# Tuning a minibinder against peptide deformylase

The target was bacterial peptide deformylase.

Target sequence: MLYNTRMAQKPIIQVPDQILTTPCDKVRVFGDETKALAQDLVDTLNAAIKPQGAGLAAPQIGVTARVCVVRRFFADPAKPSQELHKDYALVNPKITSESGEFDIDWEGCLSIPNTYGRVKRSRKIKVMAFDEKGNVIKLKASGFFARVIQHELDHLDGVLFTSKVVGDVMTEEALDKLYEGVPTL

Starting binder sequence: RRELRRALEEILEEFLREIREREENFDEPVREAIRRVRRLGVKPTGAYNPVMLRIFIRRAIAEA

Predicted complex (target, then binder):
């Protein structure tokens, strides 16, 4: 444990902390602090296992900078018990186009425990950003990966998914009953 | 242990097959896969969409 000082897992800030509704500032200097922040986000995301997350934004670890990490999942057919992923550190990200098609699906947030809601998101997006080294990133994302990106960019604007829920916000217990096929009447 | 792993692999294979060509209407396949996983004594937490469920089942297979 003494040698874990390089594993920069950070506490994930929970509602109702004001930082979660505070718009973040653009990163102007791409140096060691930006690289360290991106690594802190990855380490913190990796440590989140109950529930597991797919992205994390800087305000969720107490930093008001426009930096997030988003995780793209994909399968390796040769290794059916293994899920692969690639992490993208997005600095000063901006959605540059959105499809006219939408998906409505369940979202949760590591900063809003035991809370799930369905949110309408664009099915396909294009994103322009910088990586933690200041290189330009251009991404095309669809489906769940597009949803993750839109969710995390909202965090950078001080917007929580609960403000965008369509229908009811549900606890995990309520969702378990719903997906077990037990009527909620 | 090997029976649990094989059962989970079968659920995953059938689930992936059912969602392979879909762009929508995932609720029924997700619900059915969750039901089958629960019958094995495994509780999917936070896995209410196809991607997170896939990830959960794969992790459960690795741990079995």
């Amino acid at each position: 444990m003494l040698y874990n000082t390089r594993m920069a897992q950070k506490p994930i800030i929970q509602v109702p902390d004001q930082i979660l509704t505070t718009p973040c500032d653009k990163v102007r200097v791409f140096g060691d602090e930006t690289k360290a922040l991106a690594q802190d986000l990855v380490d913190t995301l990796n440590a989140a296992i109950k529930p597991q997350g797919a992205g994390l934004a800087a305000p969720q670890i107490g930093v008001t900078a426009r930096v997030c990490v988003v995780r793209r999942f994909f399968a390796d057919p040769a290794k059916p018990s293994q899920e692969l992923h690639k992490d993208y550190a997005l600095v000063n990200p901006k959605i540059t186009s959105e499809s006219g098609e939408f998906d409505i699906d369940w979202e949760g947030c590591l900063s809003i425990p035991n809370t799930y809601g369905r949110v309408k998101r664009s099915r396909k997006i294009k994103v322009m950003a910088f990586d933690e080294k200041g290189n330009v990133i251009k991404l095309k994302a669809s489906g769940f990966f597009a949803r993750v990106i839109q969710h995390e960019l909202d965090h950078l604007d001080g917007v929580l998914f609960t403000s965008k829920v369509v229908g009811d916000v549900m606890t995990e217990e309520a969702l378990d009953k719903l997906y077990e096929g037990v009527p909620t009447l | 242990r090997r029976e649990l792993r094989r059962a989970l692999e079968e659920i995953l294979e059938e689930f992936l097959r059912e969602i392979r060509e879909r762009e929508e209407n995932f609720d029924e396949p997700v619900r059915e896969a969750i039901r089958r996983v629960r019958r094995l004594g495994v509780k999917p937490t936070g896995a209410y969409n196809p991607v997170m469920l896939r990830i959960f089942i794969r992790r459960a297979i690795a741990e079995a």

All structures and binding outcomes described here were predicted by computation, and none was measured.

## 1. E24→R and R31→V

With E24→R in a binder loop and R31→V in helix 2, predicted binding was stronger. Valine packed against target Y179, as arginine had. E24 had lacked a steady partner, whereas R24 lay near the like-charged target R123, and binder I61 lost contact with target S81. These contacts did not explain the gain. The variant became the running best.

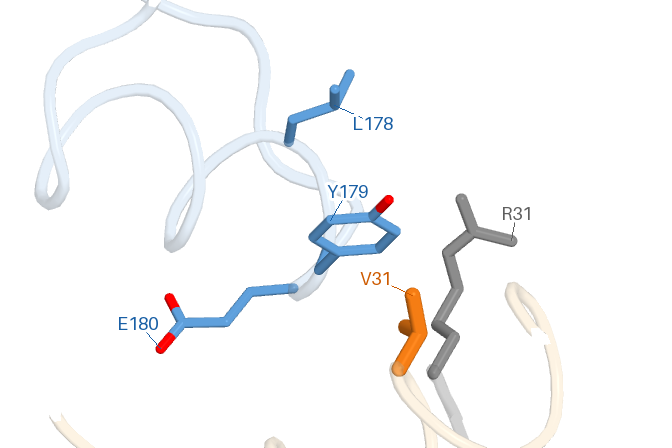
Binder R31→V beside target L178, Y179 and E180, with the old side chain gray, the new one orange and target residues blue. Dashes in these pictures mark polar contacts in a single prediction; the text counts only contacts that most of the models share.

## 2. N49→V

The binder loop mutation N49→V sent computed binding sharply down. Asparagine had rested against target F144, and the variant could not be placed reliably on the target. Although valine might seem a good partner for an aromatic ring, this site may have needed asparagine's compact, polar shape. N49 was retained.

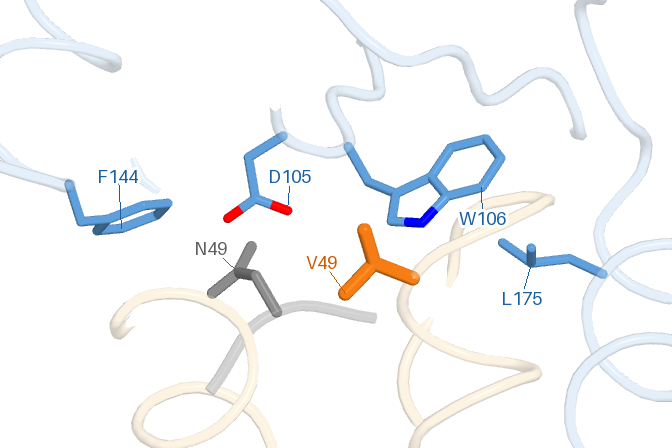
Binder N49→V, overlaid on the earlier design's pose, with target D105, W106, F144 and L175.

## 3. I34→R

The variant carrying I34→R in helix 2 was expected to be a stronger binder. In the running best, isoleucine had made no lasting contact with the target. Arginine formed salt bridges with target E172 and D176, and binder Y48 gained a hydrogen bond to the backbone of target E172. A long, positive side chain apparently suited this acidic face of the target helix, and the mutation was carried forward.

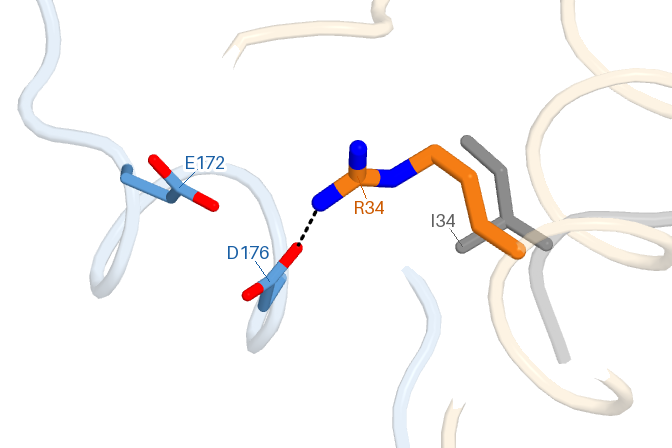
Binder I34→R with target E172 and D176.

## 4. V31→R

Restoring arginine in binder helix 2 with V31→R left predicted binding about the same. Either side chain lay against target Y179. Binder V30 and Y48 gained packing on that ring and binder R38 on target E180, while binder T45 lost target P51. The neutral reversal suggested that the first variant owed more to E24→R, although the background now included R34. The running best kept V31.

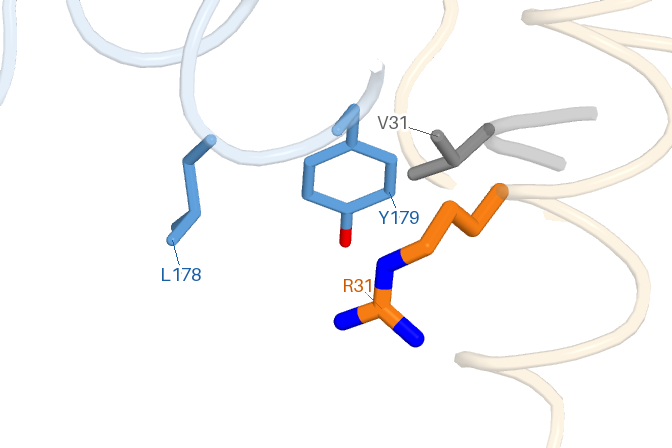
Binder V31→R next to target L178 and Y179.

## 5. G46→E

Predicted binding was much weaker after G46→E in the binder loop between helices 2 and 3. Glycine had only grazed target P51, Y116 and E172, and the variant had no dependable binding pose. The loop probably needed glycine's small size or backbone freedom, so sparse contacts need not have meant spare room. The mutation was dropped.

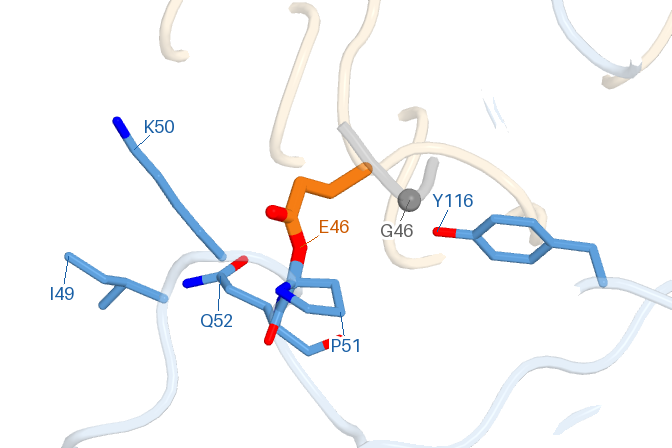
Binder G46→E among target I49, K50, P51, Q52 and Y116.

## 6. R58→T

Computed binding hardly moved with R58→T in binder helix 3. Threonine preserved the packing on target S81, Q82 and E83, but gave up arginine's hydrogen bond to the target P80 backbone and its salt bridge with E83. Binder R54 also lost its bridge to target E83, while binder L12 and I61 gained contact with target S81. A positive charge at position 58 therefore seemed dispensable, though the running best kept R58.

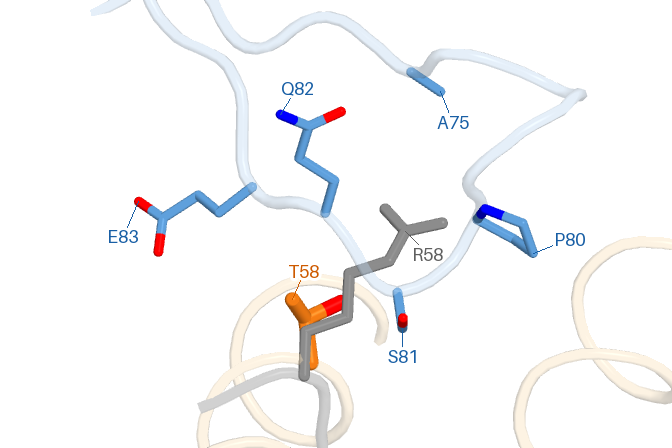
Binder R58→T with target A75 and P80 through E83.

## 7. R59→L

The helix 3 mutation R59→L was expected to give a far weaker binder. Arginine had packed against target I49 and hydrogen-bonded to target Q52, whereas the leucine variant yielded no trustworthy complex. Leucine is shorter and has no polar tip, which suggested that reach or polarity mattered here. R59 stayed.

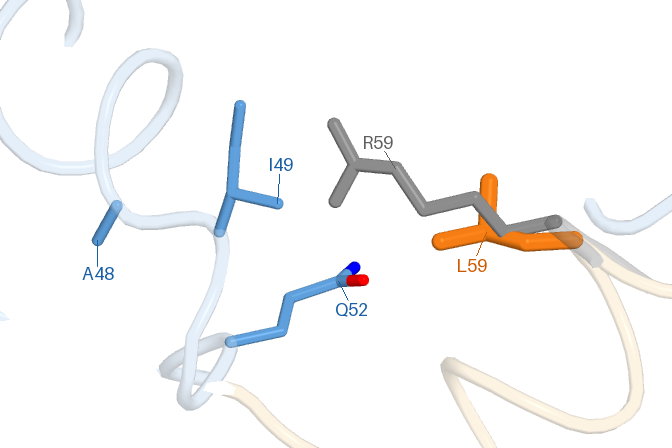
Binder R59→L, superimposed on the earlier design's pose, with target A48, I49 and Q52.

## 8. R38→Y and G46→W

Pairing R38→Y in binder helix 2 with G46→W in the following loop made predicted binding much weaker. R38 had formed a salt bridge with target D176, and G46 had lightly touched target P51, Y116 and E172. No reliable pose emerged. Crowding at position 46 would fit the G46→E result, but the lost charge could also have contributed. Neither mutation was kept.

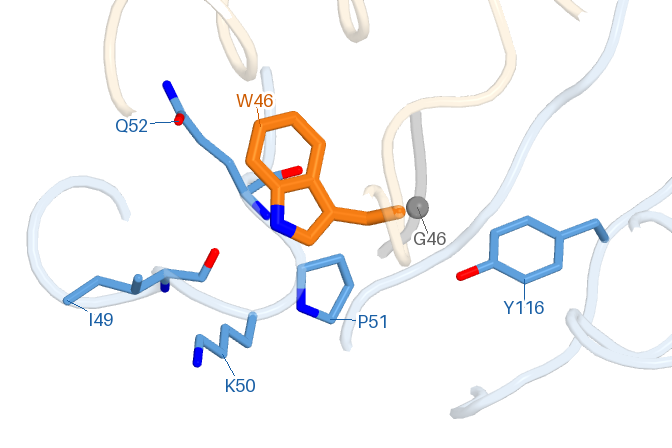
Binder G46→W, laid over the earlier design's pose, with target I49 through Q52 and Y116.

## 9. R58→D

Computed binding went down with R58→D in binder helix 3. Aspartate held none of arginine's contacts with target P80 through E83, and binder R54 and I55 also lost their contacts with target E83. Since neutral threonine had been tolerated, the likely problem was a negative charge placed near that glutamate. The running best was unchanged.

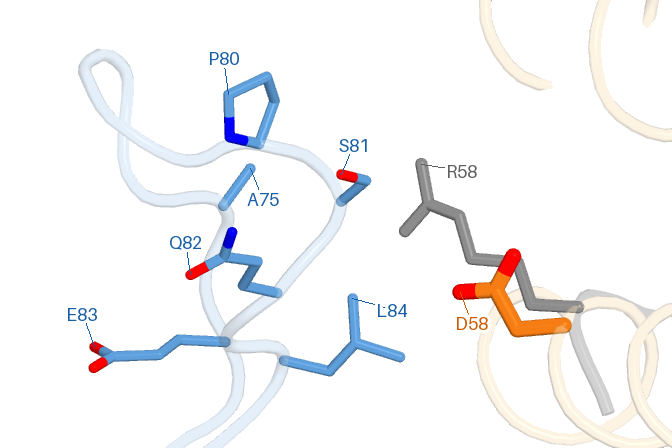
Binder R58→D beside target A75 and P80 through L84.

## 10. P44→R and R58→Y

A variant combining the loop mutation P44→R with R58→Y in helix 3 was expected to be a much weaker binder. Binder P44 had only brushed target E172, while R58 had engaged target P80 through E83. The new pose was too uncertain to interpret. Removing proline may have loosened the loop, or tyrosine may have fitted poorly, but the effects could not be separated. Both mutations were discarded.

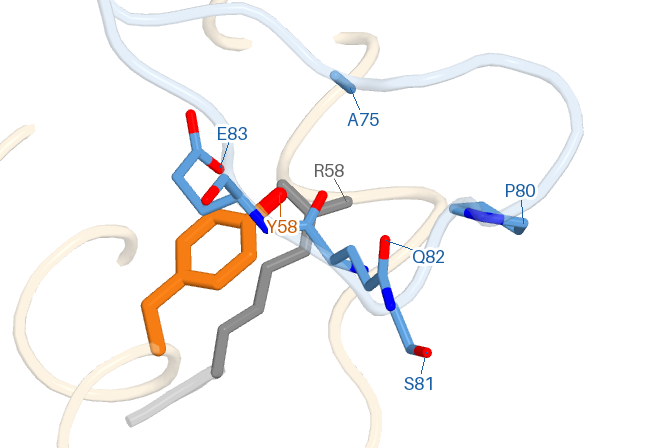
Binder R58→Y, overlaid on the earlier design's pose, with target A75 and P80 through E83.

## 11. Y48→W

Predicted binding was stronger with Y48→W in the binder loop. Tyrosine had packed against target W106, Y116, E172 and L175, with hydrogen bonds to the E172 backbone and D176. Tryptophan kept that packing, extended it to target D176 and Y179, and hydrogen-bonded to E172. Its larger ring probably filled this partly aromatic site more fully, outweighing the loss of the D176 hydrogen bond and of binder T45's contact with target P51. This variant became the running best.

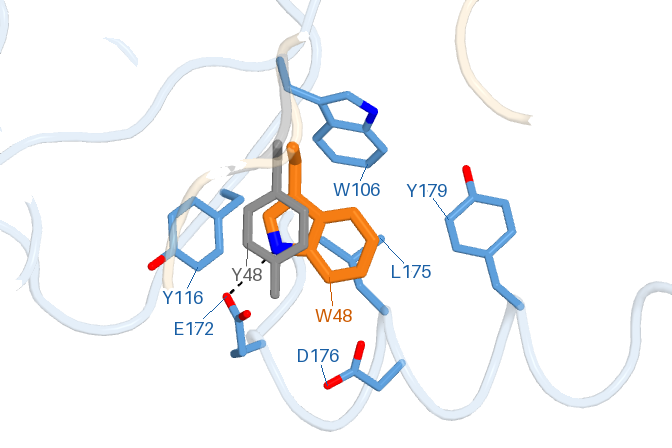
Binder Y48→W among target W106, Y116, E172, L175, D176 and Y179.

## 12. G46→N, W48→Y and V51→G

Computed binding fell steeply when the binder loop mutations G46→N and W48→Y were joined by V51→G in helix 3. N46 traded glycine's backbone hydrogen bond to target E172 for one to the target Q52 backbone, and packed against target P51 and Y116. Y48 restored the less favored ring, and G51 gave up most of valine's contact with target F144.

Elsewhere, binder R34 lost its salt bridge to target E172 and binder I55 lost target E83. New contacts, from binder E9 to target S81 and binder R34 to target Y179, evidently did not compensate. No single mutation could be blamed, and none was kept.

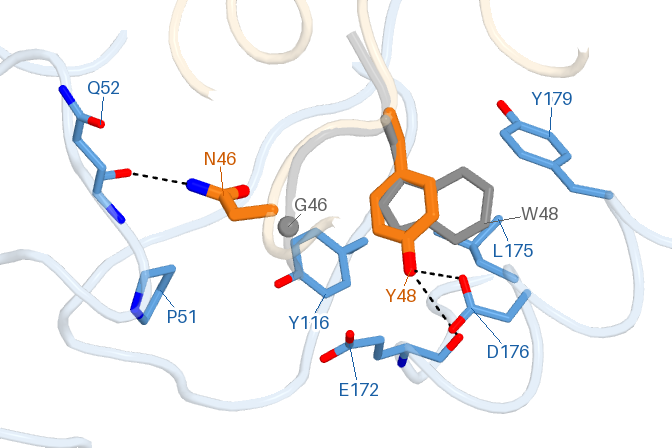
Binder W48→Y and G46→N with target P51, Q52, Y116, E172, L175, D176 and Y179.

## 13. I55→W and R59→I

Together, I55→W and R59→I in binder helix 3 weakened predicted binding. I55 had lain against target F73 and E83, whereas tryptophan packed on target Q52, F73 and H85 and hydrogen-bonded to Q52. R59 had contacted target I49 and Q52, but isoleucine scarcely reached Q52. Binder V51 and M52 gained target F73, and binder I61 lost target S81. Given the R59→L result, losing arginine may have outweighed the added packing, although W55 was not tested alone. The pair was set aside.

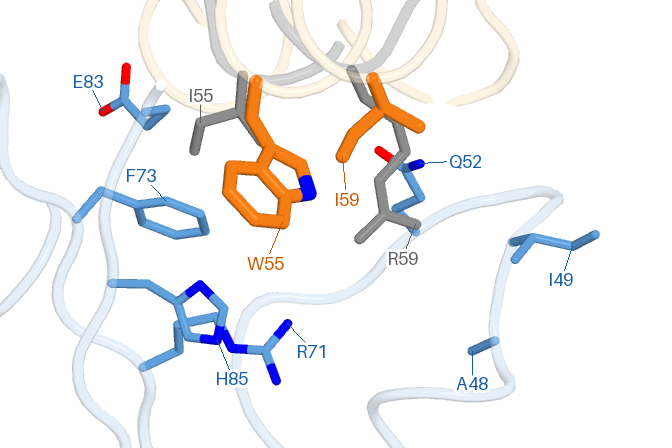
Binder I55→W and R59→I with target residues including I49, Q52, F73, E83 and H85.

## 14. E9→F, D27→Q and W48→K

With E9→F in helix 1, D27→Q in helix 2 and W48→K in the loop, the variant was expected to be a far weaker binder. Binder E9 had made only glancing contact with target S81, but D27 had formed a salt bridge with target R118 and a hydrogen bond to target Y179. The variant could not be positioned with confidence. Replacing the broadly packed tryptophan with a flexible, charged lysine was a plausible cause, as was removing D27's charge. The running best stood.

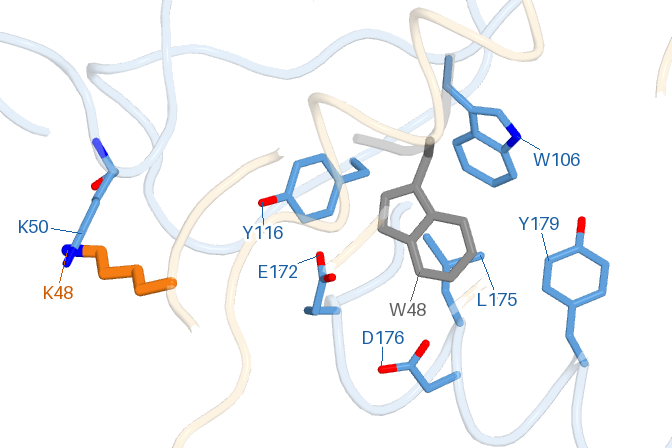
Binder W48→K, superimposed on the earlier design's pose, with target residues including W106, Y116, L175 and Y179.

## 15. E14→D, R38→K and R58→Q

Computed binding went up with E14→D, R38→K and R58→Q, in binder helices 1, 2 and 3 respectively. Position 14 had no steady target partner before or after, and K38 preserved the salt bridge to target D176. Q58 kept the packing on target S81, Q82 and E83 and the hydrogen bond to the P80 backbone, while exchanging the E83 salt bridge for a hydrogen bond to the Q82 backbone.

Nearby, binder R54 switched from target E83 to the target F74 backbone, binder V51 gained target F73, and binder R59 came near the like-charged target R71. Glutamine's amide may have suited the target loop's backbone, but its contribution was not isolated. All three mutations entered the running best.

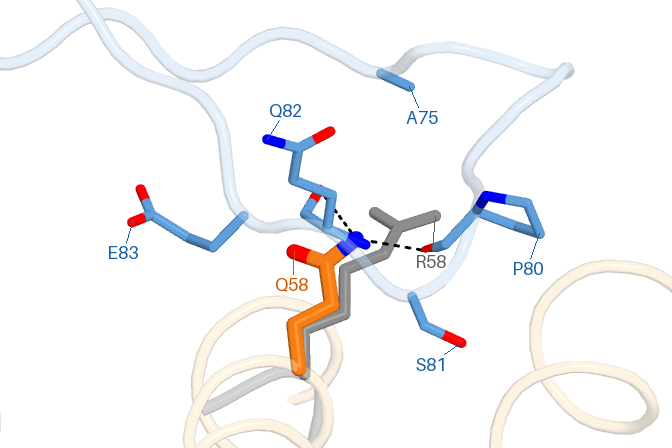
Binder R58→Q alongside target A75 and P80 through E83.

## 16. N49→F

The binder loop mutation N49→F left predicted binding much weaker. In the running best, asparagine had hydrogen-bonded to target D105 as well as touching target F144. With phenylalanine, no credible pose was found. Both a small and a large hydrophobic replacement had now fared badly, pointing to a need for a compact polar residue. N49 was kept.

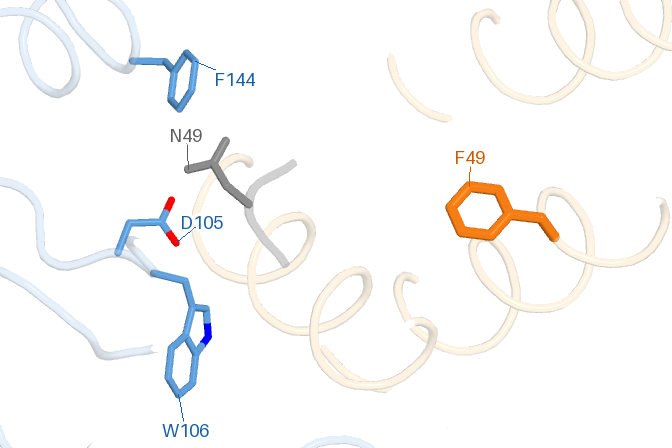
Binder N49→F, laid over the earlier design's pose, with target D105, W106 and F144.

## 17. M52→H and R59→V

Computed binding dropped a long way with M52→H and R59→V in binder helix 3. Methionine had nestled against target Q52 and F144, while arginine had packed on target Q52 and formed a salt bridge with target E83. The variant's placement was uncertain. The loss matched the other hydrophobic replacements of R59, though histidine may also have been a poor substitute for flexible, nonpolar methionine. Neither was adopted.

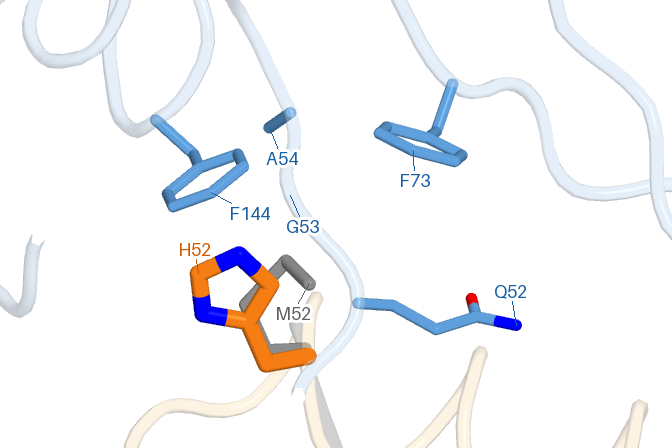
Binder M52→H near target Q52, G53, A54, F73 and F144.

## 18. D27→E

Predicted binding was essentially unchanged by D27→E in binder helix 2. Glutamate kept the hydrogen bond to target Y179 and added packing against it, but lost the salt bridge to target R118. Binder N49 also lost its hydrogen bond to target D105. The gains and losses may have roughly cancelled, and D27 remained.

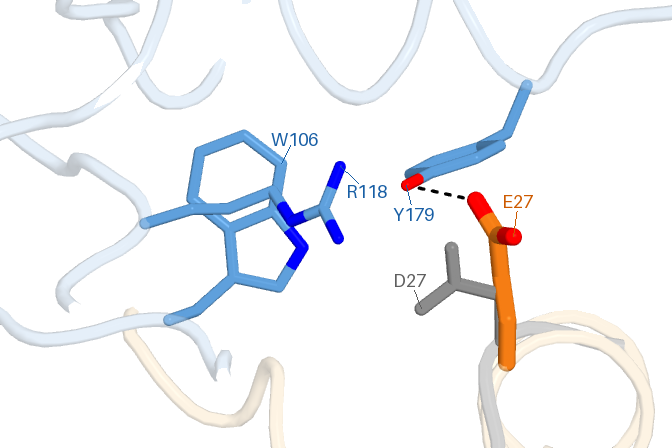
Binder D27→E with target W106, R118 and Y179.

## The final design and what the target favored

Variant 15 was the best overall, carrying E14→D, E24→R, R31→V, I34→R, R38→K, Y48→W and R58→Q. It was expected to be a much stronger binder than the starting design, and its interface was modelled with confidence.

Final binder sequence: RRELRRALEEILEDFLREIRERERNFDEPVVEARRRVKRLGVKPTGAWNPVMLRIFIQRAIAEA

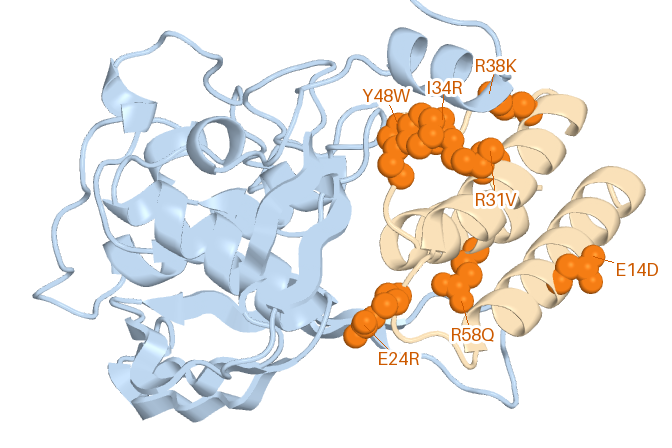
The whole final complex, with the target pale blue, the binder pale orange and side chains that differ from the start as orange spheres.

In the binder's central loop, the predictions favored tryptophan at 48, set against target W106, Y116, L175 and Y179. They also favored glycine at 46 and a compact, polar asparagine at 49, beside target D105 and F144.

Along binder helix 2, the favored design matched the target's charges, with positive side chains at 34 and 38 facing the acidic patch of target E172 and D176. Either acidic residue served at binder position 27, and either valine or arginine at 31. Binder R24 appeared helpful for reasons the contacts did not reveal.

In helix 3, the favored design kept hydrophobic V51, M52 and I55 over the surface formed by target F73 and F144, and a long, charged R59 near target Q52. Binder position 58 accepted arginine or the neutral, polar threonine and glutamine against the target's P80 to E83 loop.

The predictions argued against adding a side chain at binder position 46, putting hydrophobic residues at 49 or 59, and placing a negative charge at 58. Several of those replacements came only alongside other mutations, so the clearest warnings were G46→E, N49→V, N49→F, R59→L and R58→D.